Student: The target is the archaeal ribonuclease VapC: MIAVDSNIWIYYLDPTTEEHEKVKSELERVILSEEILTSTIIWMEVSHYLFKVSRLPRGELGGMIKKLLRLSTLRVADFDFAMLNESLDMLSERYRGRIGGRDATILAMMQDFGVKRIMTHDKGFKGLGLEVIDPV

The starting binder is a nanobody, numbered sequentially rather than by an antibody scheme: QVQLVESGGGLVQPGGSLRLSCAASGFTLSNYVMSWVRQAPGEGFEWVSSILPLGSVYDGDSAKGRFTTSRDDAKNTLYLQMSNLQPEDTGVYYCATGGGRDGPGGYGSWGQGTQVTVSS

Which site are we looking at?

Tutor: A mostly helical surface, where hydrophobic target residues such as Y12, L32 and M64 lie among charged ones such as E28, K67 and R70, bordered by loops around E35 and S72. All structures and binding outcomes here are computer predictions, not measurements. Each round alters the best design so far, the template, which initially has no reliable pose.

Student: Can you tell me whether the CDR2 replacement L52Y improves or worsens predicted binding?

Tutor: It is predicted to worsen it. Neither version docks convincingly, so contacts cannot explain why.

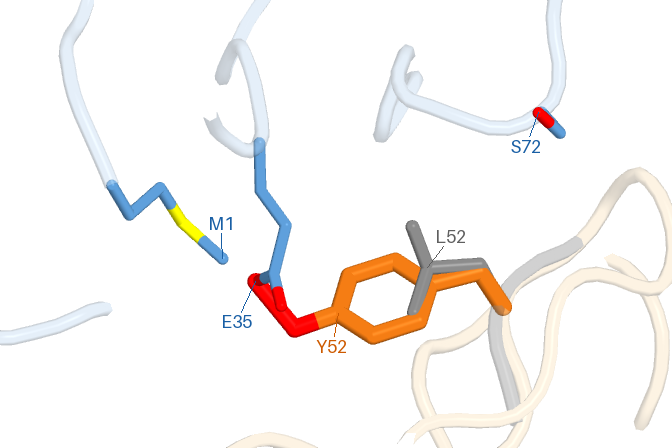
L52Y near target M1, E35 and S72, with the old binder laid onto the new pose, the old side chain gray, the new orange and target residues blue. Dashes in these pictures mark polar contacts in a single prediction; a bond that most other predictions lack is treated as absent in the text.

Student: Is the variant with V33F in CDR1 and G99M in CDR3 expected to bind less well than the template?

Tutor: Yes, weaker binding is predicted. Both add hydrophobic bulk, but no dependable pose emerges.

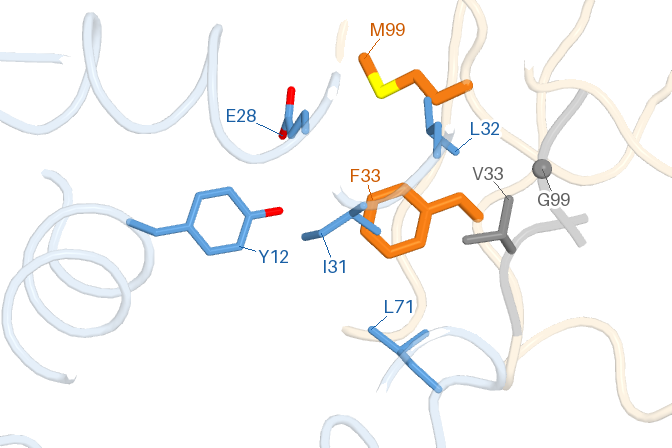
V33F and G99M with target Y12, E28, I31, L32 and L71.

Student: I'm tempted to drop the combination of Y32F in CDR1 with L52N and Y58H in CDR2. Would I miss a better predicted binder?

Tutor: No, drop it; predicted binding declines. Placement remains uncertain, as does the cause.

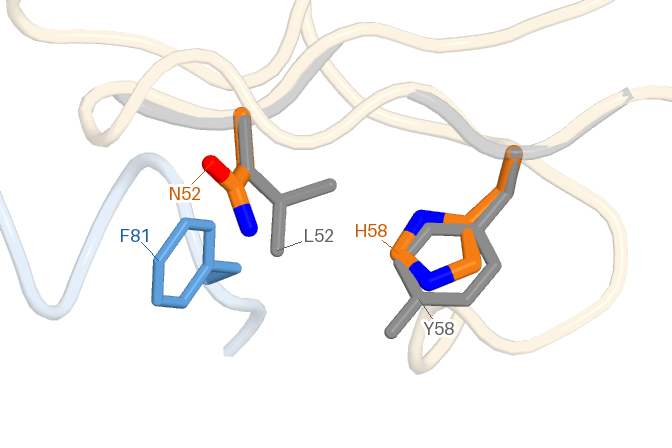
Y58H and L52N with target F81, the old binder overlaid on the new pose.

Student: Is the variant with Y32M, L54R and G100S, one in each CDR, predicted to bind more strongly?

Tutor: No, it is predicted to bind more weakly, again without a pose to interpret. The starting design remains the template.

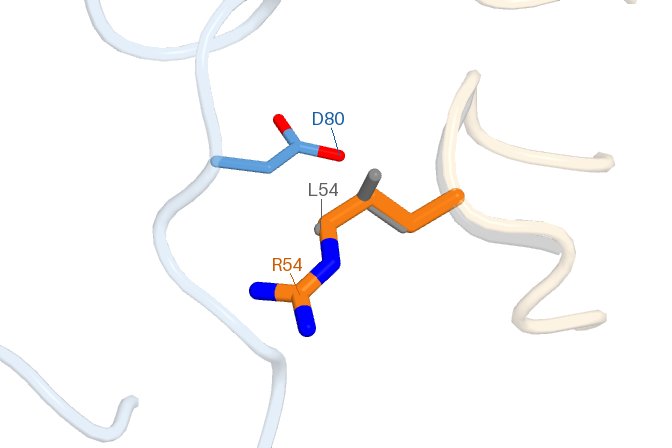
L54R with target D80, the old binder overlaid on the new pose.

Student: Is N31D in CDR1 likely to make the binder stickier?

Tutor: Yes, it is predicted to be stickier, and it becomes the template. A credible pose appears, with D31 forming a salt bridge to target R70. Aspartate adds negative charge at nearly the same size, which probably helps anchor the loop.

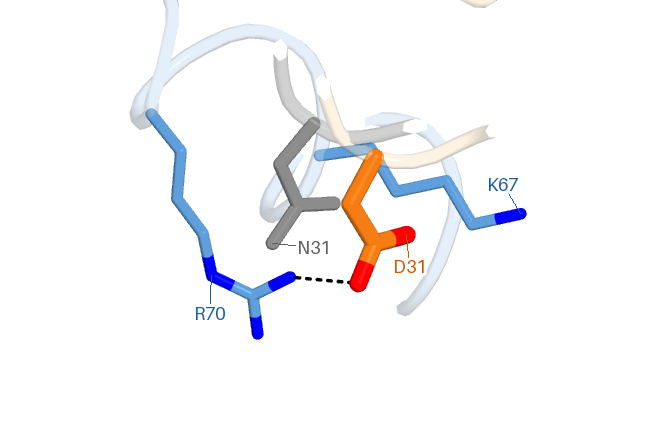
N31D with target K67 and R70.

Student: In that pose, CDR2's L54 rests against target Y12 and M64. Does L54A improve or worsen predicted binding?

Tutor: It worsens predicted binding, and the pose becomes unreliable. Alanine's methyl group is probably too short to cover that hydrophobic patch.

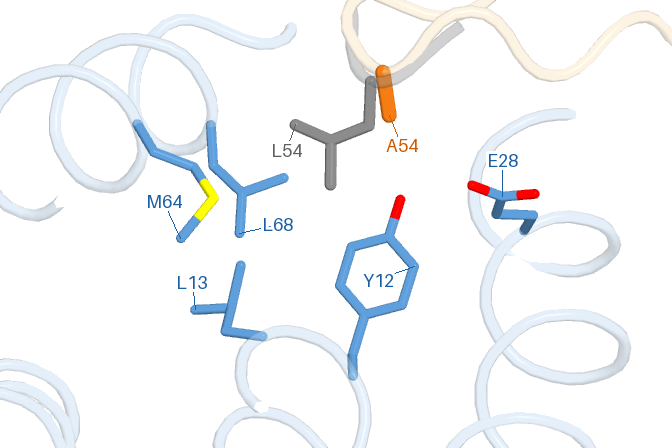
L54A with target Y12, L13, M64 and L68.

Student: CDR3's G100 only grazes target L32. Would weaker binding be expected from G100R?

Tutor: No, comparable binding is predicted, so the template stays. R100 lies against target L32, and their backbones hydrogen-bond. Binder W47 also gains contact with that leucine while binder L52 loses it, so gains and losses may cancel.

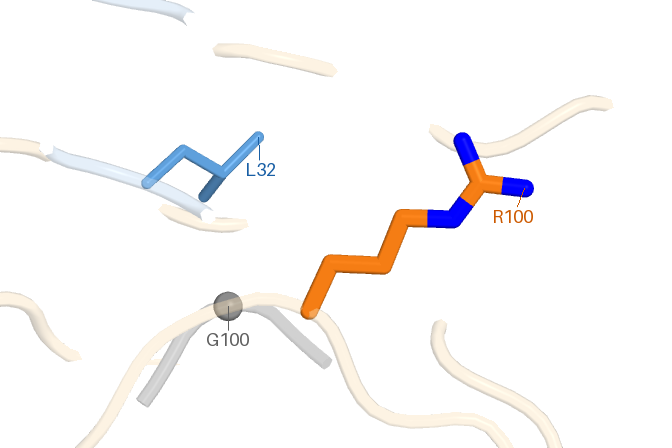
G100R with target L32.

Student: Back at L54, beside target Y12 and M64, would skipping L54T mean missing a better predicted binder?

Tutor: No, predicted binding falls sharply, with no settled pose. Threonine is shorter and partly polar, probably a poor match for those greasy neighbours.

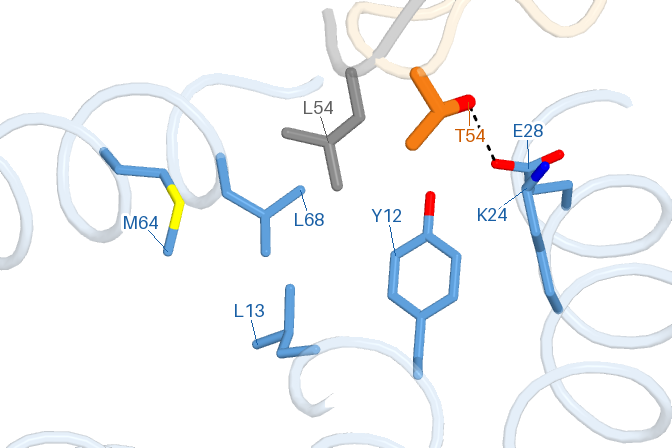
L54T with target Y12, L13, K24, E28, M64 and L68.

Student: Is L54V, facing the same pair, predicted to bind more strongly?

Tutor: No, its predicted binding is far weaker, and its placement is uncertain too. Hydrophobicity alone seems insufficient: valine branches close to the backbone and lacks leucine's reach.

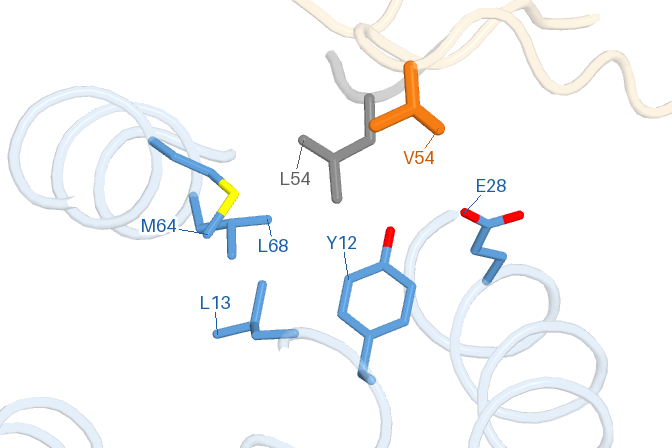
L54V with target Y12, L13, M64 and L68.

Student: In CDR2, P53 contacts target L71, while Y58 lies against target E28 and L32 and hydrogen-bonds to that glutamate. CDR3's G106 has no steady partner. Are P53I, Y58M and G106P together likely to make the binder stickier?

Tutor: No, it is predicted to be much less sticky, and loses its defined pose. Methionine lacks tyrosine's ring and hydroxyl, and the proline changes could reshape both loops, but no single replacement can be blamed.

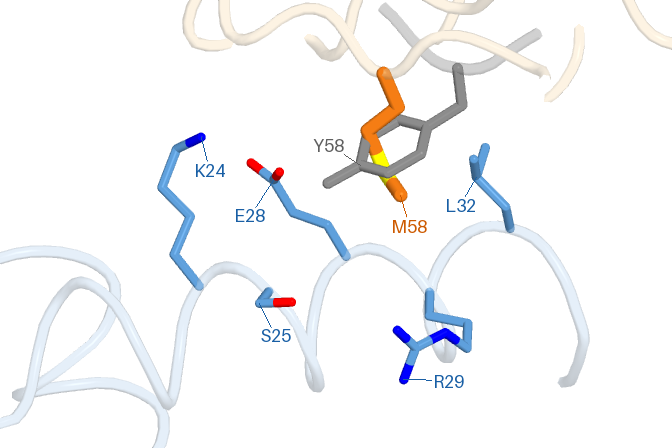
Y58M with target S25, E28, R29 and L32.

Student: With L54 still on target Y12 and M64, and Y58 on target E28 and L32, does L54F plus Y58W improve or worsen predicted binding?

Tutor: It improves predicted binding, and both join the template. F54 keeps leucine's partners and adds target L13, K67 and L68. W58 keeps tyrosine's, including the hydrogen bond, and adds target S25 and R29. The larger aromatic side chains plausibly cover more helical surface, though their contributions cannot be separated.

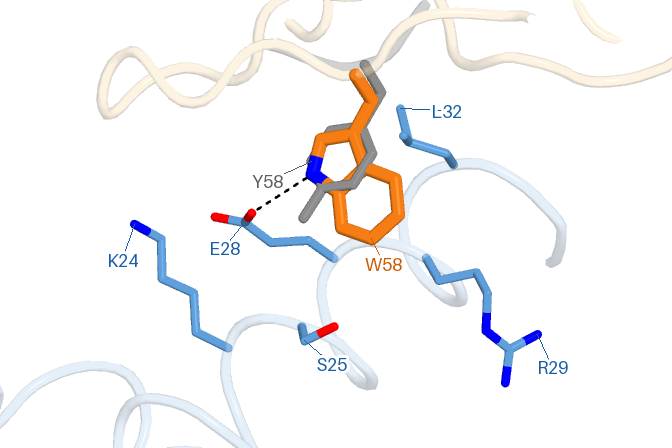
Y58W with target S25, E28, R29 and L32.

Student: P53 touches target L71, and CDR3's G105 touches nothing consistently. Would weaker binding be expected from P53I with G105I?

Tutor: No, comparable binding is predicted, and neither is kept this round. I53 reaches target K67 and L68 as well as L71, while I105 finds no lasting partner. The extra contacts bring no evident gain.

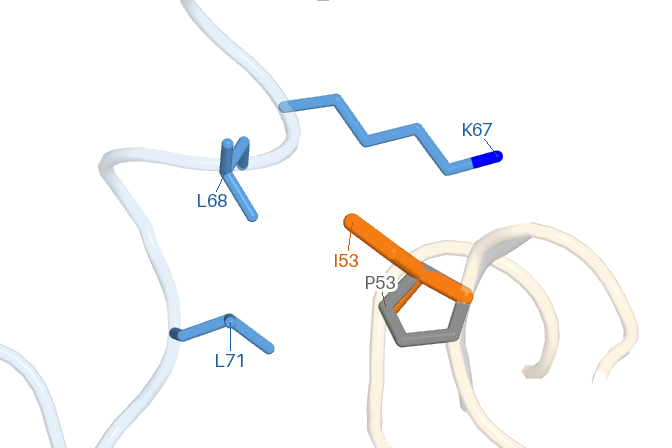
P53I with target K67, L68 and L71.

Student: Neither P104 nor G105 in CDR3 steadily touches the target. Would dropping P104R with G105I mean missing a better predicted binder?

Tutor: Yes, keep it as the template; predicted binding is better. I105 now nestles against target S33, E34 and T73, while R104 only brushes target S33. Binder R101 gains a backbone hydrogen bond with target L32. Removing proline may let the loop bring isoleucine onto the surface, although P104R is not tested alone.

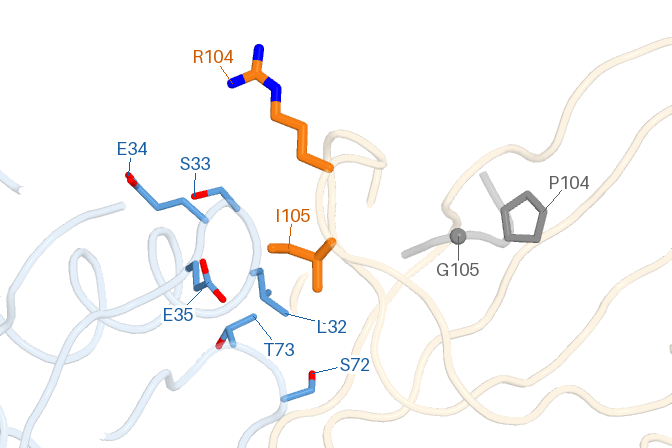
G105I and P104R with target S33, E34, E35 and T73, the old binder overlaid on the new pose.

Student: CDR1's Y32 and CDR3's G98 lack stable target contacts, and P53 still meets target L71. Is the variant with Y32D, P53I and G98I predicted to bind more strongly?

Tutor: Yes, its predicted binding is stronger, and all three are carried forward. D32 hydrogen-bonds to the side chain and backbone of target S72. I98 bonds to that serine through its own backbone and leans on target T73, while I53 sits against target K67 and L68.

Elsewhere, binder G103 gains backbone hydrogen bonds to target E35, which I105 now also touches. Binder S50 and R101 lose their links to target L32, and F54 loses target L68. Better engagement of the target's polar loops may outweigh those losses, but the credit belongs to the set.

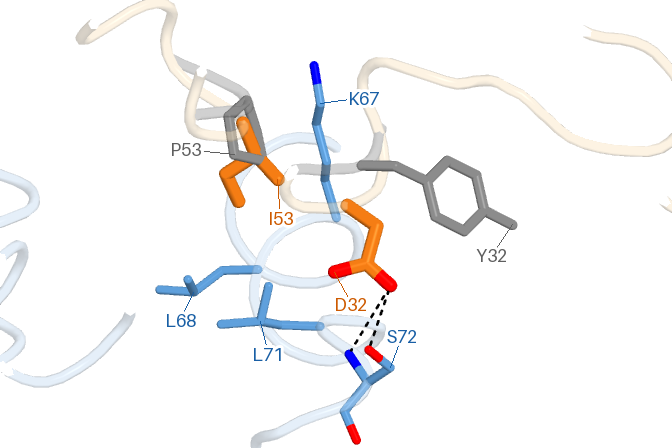
P53I and Y32D with target K67, L68, L71 and S72.

Student: CDR2's L52 lies against target E28 and L32, and CDR3's G103 makes those bonds to target E35. Is L52W with G103N likely to be stickier?

Tutor: No, it is predicted to be far less sticky, with no trustworthy pose. Tryptophan may crowd the helix, or asparagine may disfavor a backbone shape that glycine allows. The template stays.

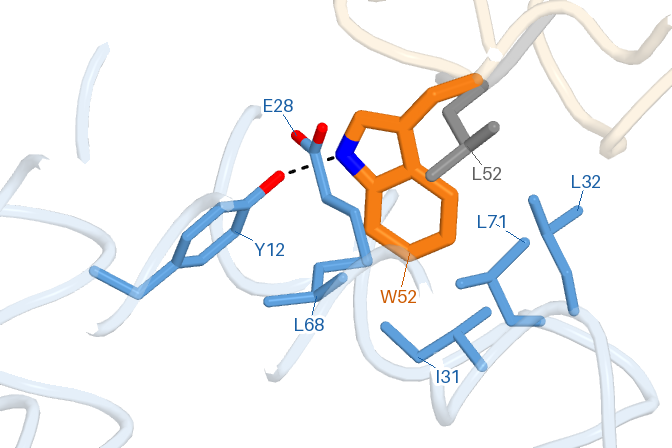
L52W with target Y12, E28, I31, L32, L68 and L71.

Student: Which design comes out best overall?

Tutor: The one carrying N31D, Y32D, P53I, L54F, Y58W, G98I, P104R and G105I: QVQLVESGGGLVQPGGSLRLSCAASGFTLSDDVMSWVRQAPGEGFEWVSSILIFGSVWDGDSAKGRFTTSRDDAKNTLYLQMSNLQPEDTGVYYCATIGGRDGRIGYGSWGQGTQVTVSS

It is predicted to bind far better than the start, with a confidently modelled interface, although binder framework R71 sits near the like-charged target K67.

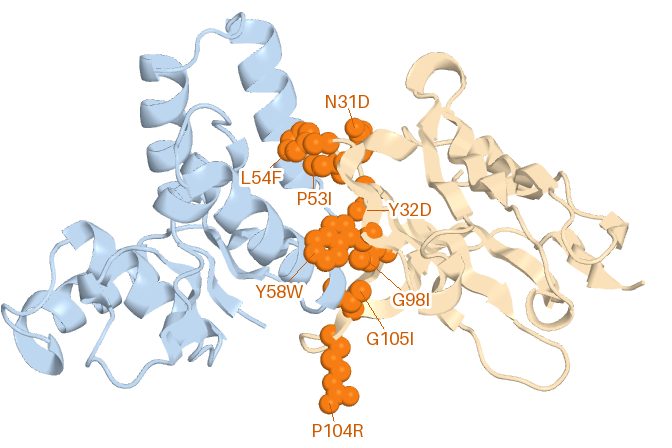
The final complex, with the target pale blue, the binder pale orange and side chains that differ from the start as orange spheres.

Student: So what does this target want from a binder?

Tutor: The predictions favor a hydrophobic CDR2 against the helices: F54 on target Y12, L13 and M64, supported by L52 and I53, and W58 spreading along the surface while hydrogen-bonding to target E28. They favor an acidic CDR1, with D31 pairing with target R70, the one gain traced to a single replacement, and D32 bonding to target S72. In CDR3, they favor isoleucines at 98 and 105 near target T73, with G103 offering its backbone to target E35.

They argue against short or polar side chains at binder position 54. More tentatively, because the evidence comes from combined replacements or uncertain poses, they discourage replacing L52 or G103, or putting methionine or histidine at position 58.